Substitutions in a minibinder against a DUF1697 protein

The target was a DUF1697 domain-containing protein from Sphingomonadales, possibly a single domain of it. Its binding site spanned strands, helices and loops, mixing small nonpolar side chains and exposed backbone with several basic residues.

Target sequence: MAALGVPRHARQRLARTPQKRQHRRMTCFIALLRAINVGKRQVPMAELRMLVTGLGYGDVQSHVASGNLLFSGEGSAADVERTLDAAISERFGFPVETMVRTADQWPLYVAANPFPRESEAAPNRVLMLLSKAPPTPDAAARIAERAQAGEIVRAAGGAIWIYYADGVGRSKLSPVFIDRMIGSPATGRNISTVRKLAAMAGVAA

Starting sequence of the 79-residue binder: KKKKSFFDDDDDFLDMFLNFAYNYPGFFELLKVLEKIYNPKEKIDLDKYEIFQPFVDEFGKDDVKLVIKNFEKFKKLLQ

Modelled complex:
């Protein structure tokens, strides 16, 4: 049956590439809130999470009151930082500064920690300080000049690290002085908190 | 510039407050806990009260004790 072939008019329909569902590149961000208000108010966690969600960020979590946020979204850490600083400050009526990083940076901070022995023995006395701009090259040396309670100050991994041998509460290394030596606003978190944030973000430290 | 003496209690207290406020996100929450349970006639045993454990983990025992010791001053400052 030579005529068995169904005649096939290979009519190519105008091929449109099906619109792919774009797999958006969602970045996990960690934001450290710097407390700059000496008043009795804190930034309430529920309001902060709602604000951040309302900005279009997802999976919003907090750790230790409203001081540390984890969330997902698009954009660079620098753009997210500017957005959060503006939105939080406007919502709560006073200047609030944040230090935003990607969660992928967090294992690098942990690996760069210059105080591994002190971190094991007294993790609440080893603080990582993140700042809005990179610390000036001499910041660690300048901060160390004021140490009077056995503090050891080192620059590592783009952060300033301080071992507070006699605890944070007895230190004379005030936030104003530290900011001046670093060259921009900074905030610190102990190594246990740094590790906890890494774990919450699902990145190995 | 010339450093102040460690015996200047007003400067020491302000430095302590600012260091806590800027480096301990849980600081104001600890003050709220203390507002509810602080009794100047009763020594707080941190090991007895589970509510203090998150603050002990963040601050270390010594700094939590320092907050408790200075609670009346912190409360007055935050009025």
């Amino acid at each position: 049956m030579a005529a068995l072939g169904v005649p096939r008019h290979a009519r190519q329909r105008l091929a449109r590439t099906p619109q792919k569902r774009q797999h958006r590149r969602m970045t996990c961000f960690i934001a450290l809130l710097r407390a700059i208000n000496v008043g009795k108010r804190q930034v309430p966690m529920a309001e902060l999470r709602m604000l951040v969600t309302g900005l279009g960020y997802g999976d919003v979590q907090s750790h230790v009151a409203s001081g540390n946020l984890l969330f997902s979204g698009e954009g660079s850490a620098a753009d997210v930082e500017r957005t959060l600083d503006a939105a939080i400050s406007e919502r709560f009526g006073f200047p609030v500064e944040t230090m935003v990083r990607t969660a992928d940076q967090w294992p690098l901070y942990v690996a760069a920690n210059p105080f591994p022995r002190e971190s094991e023995a007294a993790p609440n006395r080893v603080l990582m300080l993140l700042s809005k701009a990179p610390p000036t090259p001499d910041a660690a040396a300048r901060i160390a000049e004021r140490a009077q309670a056995g503090e050891i100050v080192r620059a590592a991994g783009g952060a300033i690290w301080i071992y507070y041998a006699d605890g944070v509460g007895r230190s004379k290394l005030s936030p104003v002085f530290i900011d001046r030596m670093i060259g921009s606003p900074a905030t610190g978190r102990n190594i246990s908190t740094v590790r906890k944030l890494a774990a919450m973000a699902g990145v190995a430290a | 510039k010339k450093k102040k003496s460690f015996f200047d209690d007003d400067d020491d207290f302000l430095d302590m407050f600012l260091n806590f406020a800027y480096n301990y996100p849980g600081f104001f929450e600890l003050l709220k806990v203390l507002e509810k349970i602080y009794n100047p006639k009763e020594k707080i045993d941190l090991d007895k009260y589970e509510i203090f454990q998150p603050f002990v983990d963040e601050f270390g025992k010594d700094d939590v004790k320092l907050v408790i010791k200075n609670f009346e001053k912190f409360k007055k400052l935050l009025q």

All structures and binding changes came from computational prediction, and none was measured. The binder's first helix lay across the site, with further contacts from the following loop and the other three helices. Each design was compared with its parent sequence, the best found up to that point.

The first design was D15Q/M16Y/L78E. Binder D15 had grazed target K172 and S174, while M16 and L78 rested on target G169 and G39. Predicted binding worsened sharply. The variant had no reliable placement on the target, so its new contacts were unknown, but tyrosine may have been too bulky for the close approach to G169.

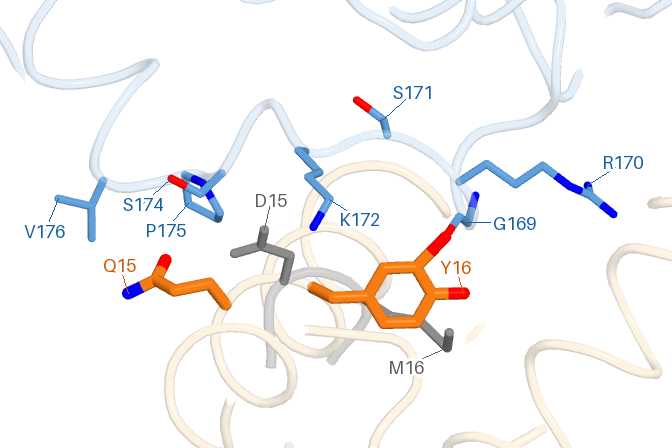
D15Q and M16Y near target G169, K172 and S174, with old side chains in gray, new ones in orange and target residues in blue. Here and below, any dashes link polar atoms that lie close in one sampled model; the text counts only contacts that most of the models share.

In K3L/Y22Q/G60R, binder Y22 had packed against target R34, A35, I36 and P175, its backbone hydrogen-bonded to T187. K3 had no lasting contact, and G60 brushed target N124. Modelled affinity came out far behind the parent's. No clear binding mode remained, perhaps because glutamine could not replace the ring's broad packing surface.

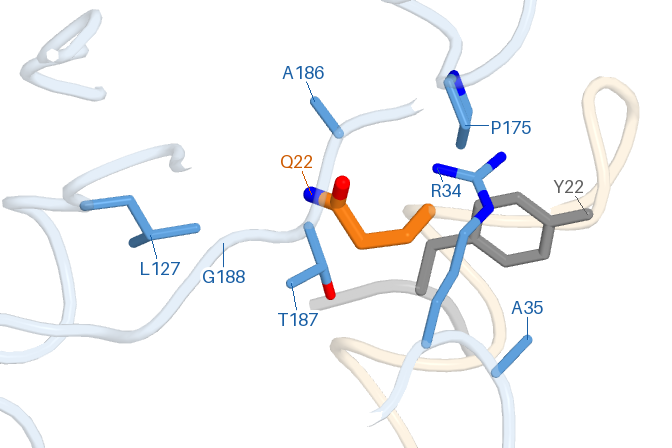
Y22Q among target R34, A35, P175 and T187.

F17M/N19Y/P25Q altered three contacts: F17 with target V38, N19 with target V168 and the S171 backbone, and P25 with target V64, G67 and R189. Introducing them brought a steep decline in expected binding. The complex became uncertain, plausibly through loss of the asparagine's hydrogen bond or the proline's rigidity.

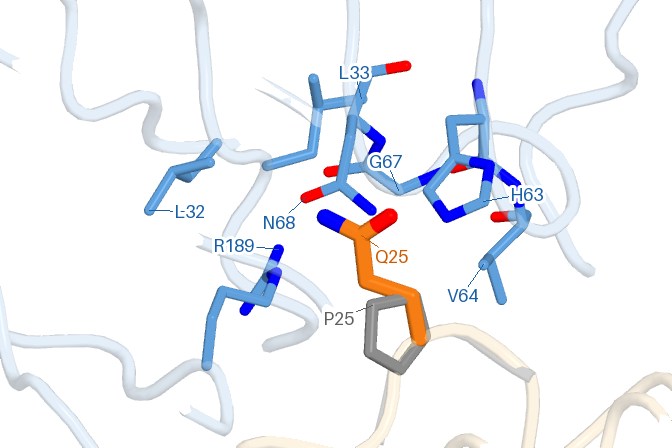
P25Q overlaid on the parent's pose, near target V64, G67 and R189.

M16D/Y22S/N23Y replaced the methionine on target G169, the ring beside target P175, and N23, which touched target L127 and hydrogen-bonded to the G188 backbone. In the model, this seemed to hurt binding badly. No dependable pose emerged. Serine may have left a gap while the new tyrosine crowded a spot suited to a small amide.

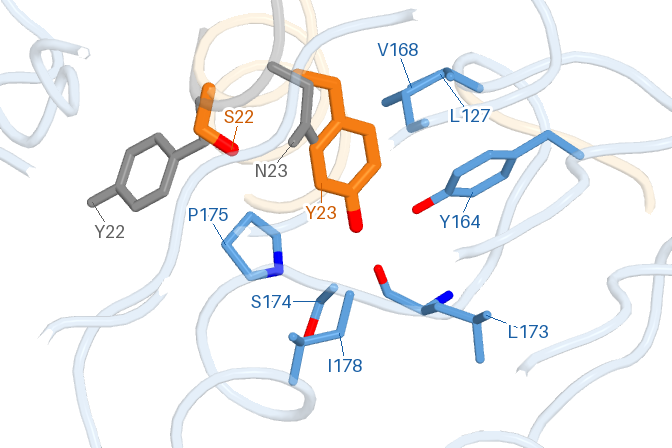
Y22S and N23Y overlaid on the parent's pose, near target L127, Y164 and P175.

Before F6L/D57A/E58F, binder F6 had no steady partner, D57 skimmed target N124 and N190, and the E58 backbone hydrogen-bonded to N190. In silico, the substitutions lowered affinity greatly and left the binder's position unresolved. A backbone bond needs no particular side chain, so the contacts did not readily explain the loss.

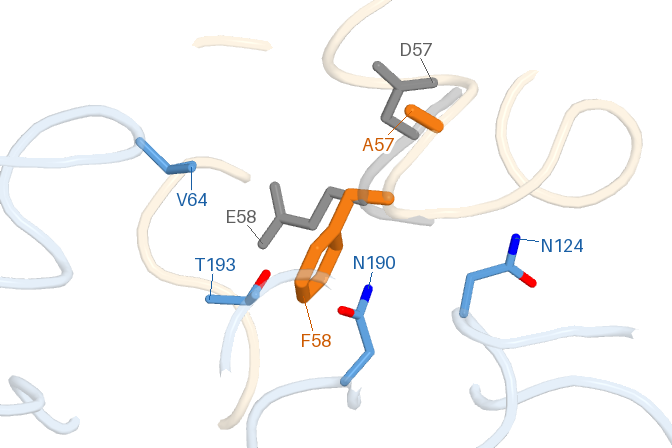
E58F and D57A overlaid on the parent's pose, near target N124 and N190.

D15E/E58D/L66I made conservative changes to residues lying by target K172 and S174, N190, and G169, respectively. With them, predicted affinity fell a long way. There was no trustworthy structure to single out a cause, but preserving charge and general character was apparently not enough.

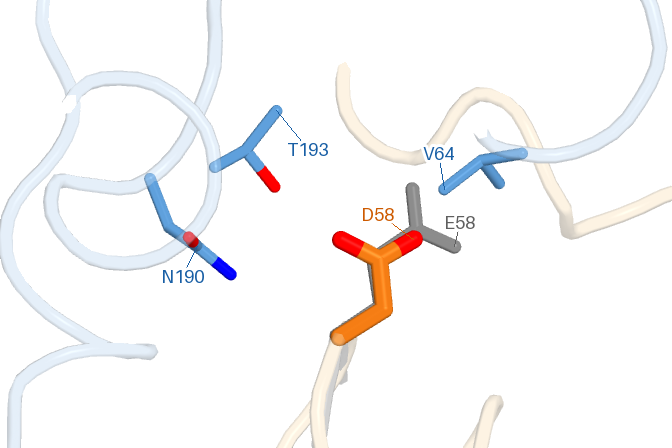
E58D overlaid on the parent's pose, near target V64, N190 and T193.

D15E/F28Q/L78E lengthened the aspartate near target S174 and replaced the residues lying against target Q42 and G39. Computed binding worsened greatly. The binder found no settled position, possibly because two hydrophobic side chains had turned polar at once.

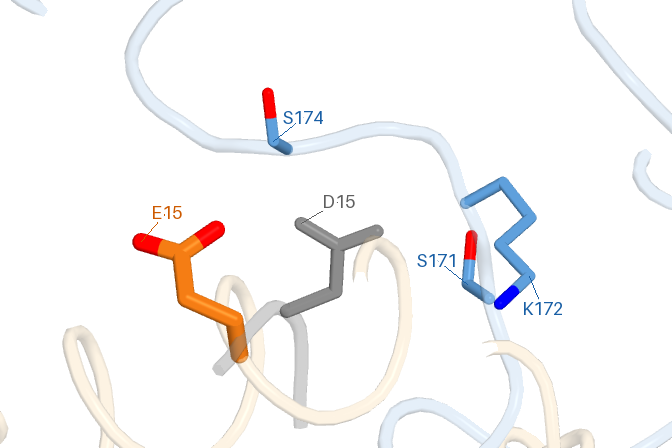
D15E overlaid on the parent's pose, near target S171, K172 and S174.

D15E/Y49I/F59M combined the same change near target S174 with substitutions at Y49, which had no regular target contact, and F59, which grazed target N124. Predicted affinity came out far ahead, and this became the parent sequence. E15 packed against target S174 and hydrogen-bonded to both its side chain and its backbone, and binder F20 gained contact with target V168. I49 and M59 made no new contacts. Glutamate's extra reach probably helped, but D15E had also appeared in two much poorer designs, so the accompanying substitutions mattered and it could not take sole credit.

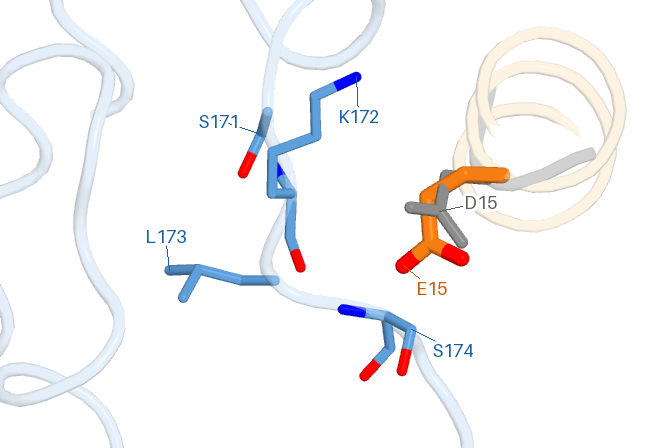
D15E beside target S171, K172, L173 and S174.

D12E/D62E/D63L changed D12 and D62, salt-bridged to target K172 and R125, and D63, hydrogen-bonded to the backbone of target V168 and G169. The result was a large decline in modelled binding, with no credible pose. Leucine's side chain cannot hydrogen-bond, and the longer acids may have misaligned the salt bridges.

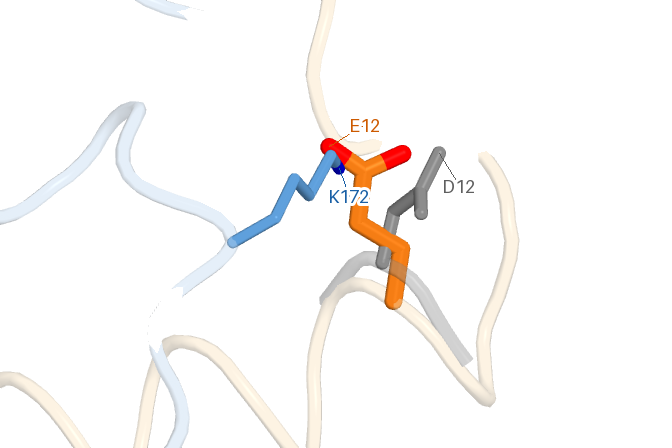
D12E overlaid on the parent's pose, beside target K172.

In A21F/Y22W/D63V, A21 had lightly touched target A35, Y22 lay on target R34, A35 and P175, and D63 held the target backbone at V168 and G169. The set appeared to hurt predicted binding severely. Its contacts could not be assigned, though oversized rings or the loss of aspartate's hydrogen bonds were plausible causes.

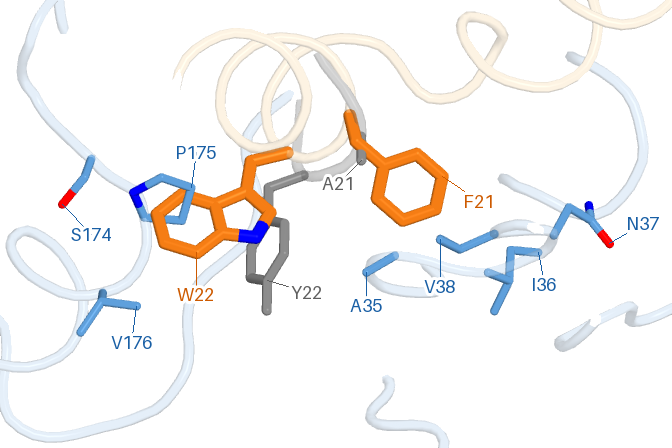
Y22W and A21F overlaid on the parent's pose, near target A35, V38 and P175.

L18R/Y24S/K32S replaced L18 on target P175, Y24 on target V168, and K32, just within reach of target Q42. By computation, it lowered affinity steeply. No well-defined complex formed, perhaps because the proline and valine had lost their hydrophobic partners.

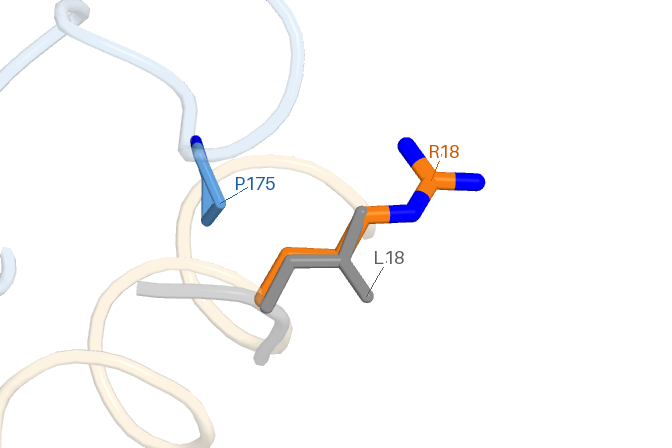
L18R beside target P175.

Before E29I/D57S/L66E, binder E29 lay on target A65, D57 brushed target N124 and N190, and L66 packed against target G169 and R170. With these substitutions, expected affinity fell. I29 reached target V64 as well as A65, E66 formed a salt bridge with R170, and binder N19 gained a hydrogen bond to the target V168 backbone. Charged groups are costly to strip of water, so the salt bridge may not have repaid the lost leucine packing.

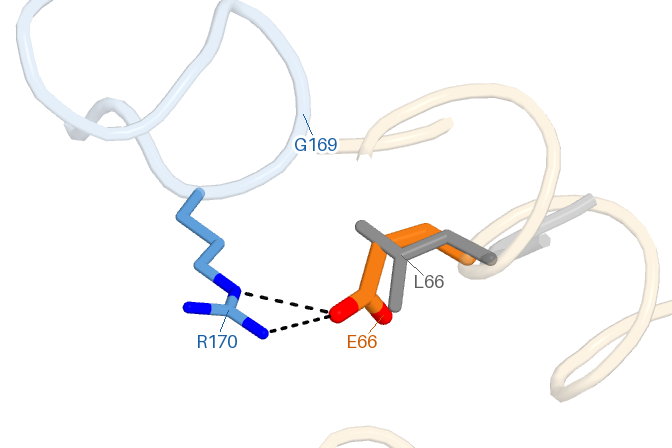
L66E beside target G169 and R170.

S5N/Y22F/F28G changed S5, which lacked a stable contact, Y22 on target R34, A35 and P175, and F28, which in this parent lay on target N37 and V38. Predicted binding improved, and the design became the parent sequence. F22 kept both the packing and the backbone hydrogen bond to target T187, suggesting that the hydroxyl was dispensable. G28 only grazed its former partners, but binder F27 now packed against target V38, perhaps using the freed space. No substitution's share was isolated.

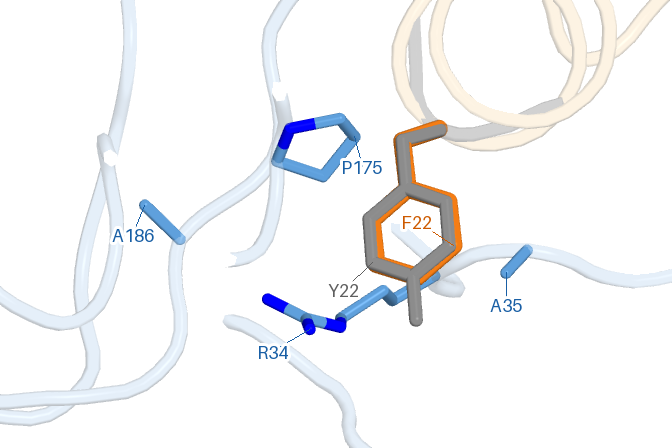
Y22F among target R34, A35, P175 and A186.

D12Q/N19H/P25H replaced the acid paired with target K172, the amide bonded to the target S171 backbone, and the proline against target V64, G67 and R189. Set against the new parent, computed affinity came out far behind. The pose was indeterminate. Losing the charge, or forcing histidine rings into compact positions, could have been responsible.

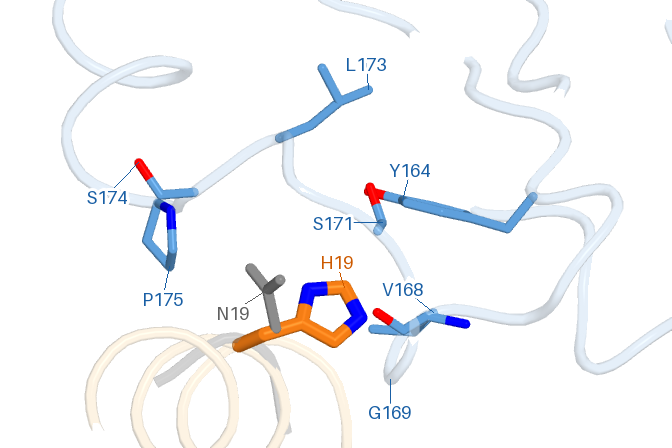
N19H overlaid on the parent's pose, near target Y164, V168 and S171.

In M16T/N19M/V56N, M16 had covered target G169, N19 met target V168 and S171, and V56 skimmed target N124. Introducing the three gave a large drop in predicted binding and no convincing complex. Methionine could not supply the asparagine's hydrogen bond, and threonine may have been too short to cover G169.

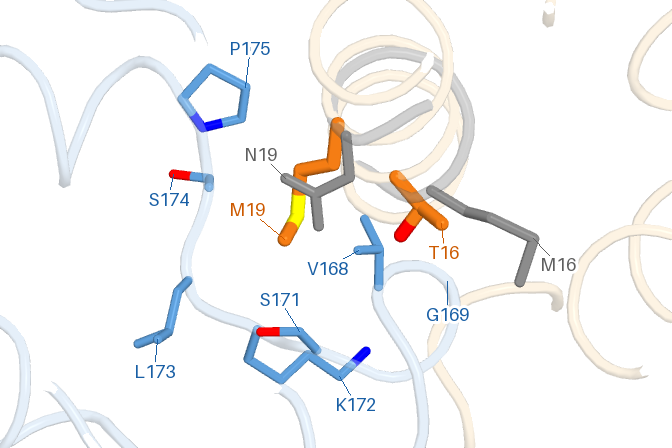
N19M and M16T overlaid on the parent's pose, near target V168, G169 and S171.

E15D/F22S/P25K changed the glutamate on target K172 and S174, the ring on target R34, A35 and P175, and the proline beside target R189. In the model, this seemed to damage binding heavily, and the binder could not be placed reliably. The shorter side chains probably gave up packing, and lysine may have been repelled by R189.

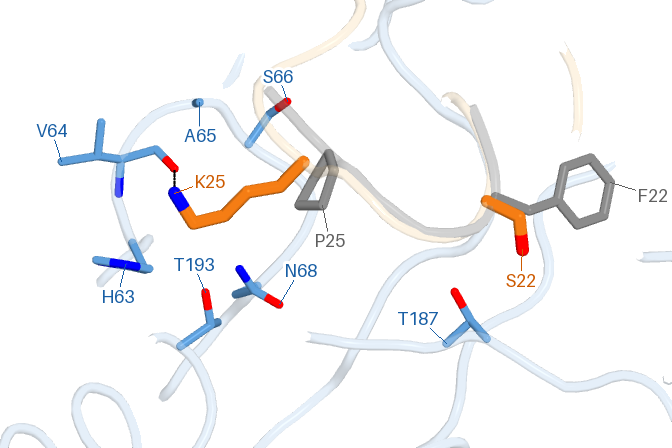
F22S and P25K near target V64, N68 and T187.

The best design overall was S5N/D15E/Y22F/F28G/Y49I/F59M. Its interface was confidently modelled, and it was predicted to bind far better than the starting design.

Final sequence: KKKKNFFDDDDDFLEMFLNFAFNYPGFGELLKVLEKIYNPKEKIDLDKIEIFQPFVDEMGKDDVKLVIKNFEKFKKLLQ

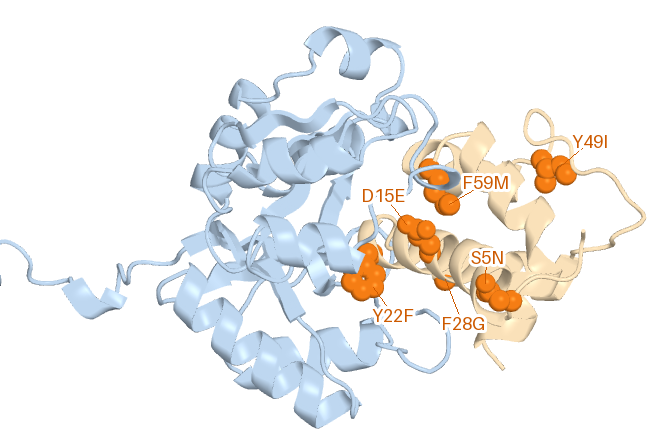
The final complex, with the target in pale blue, the binder in pale orange and side chains that differ from the start as orange spheres.

The predictions favored a binder anchored by its first helix and the following loop, although substitutions always came in groups, so each preference was an inference. That stretch did best with phenylalanine or tyrosine at 22 against target R34, A35 and P175, glutamate at 15 reaching target S174, small amides at 19 and 23 bonding to target backbone, and proline at 25. Binder M16, F17, L18, F20, Y24, F27, L66 and L78 supplied hydrophobic cover for the target's glycines, valines and proline. Aspartates at 12 and 62 paired with target K172 and R125, and another at 63 held the target backbone at V168 and G169. The predictions disfavored designs that put a small or polar nonaromatic residue or tryptophan at 22, enlarged the asparagines, replaced P25 or D63, or placed charges at packing positions 16, 18, 66 and 78.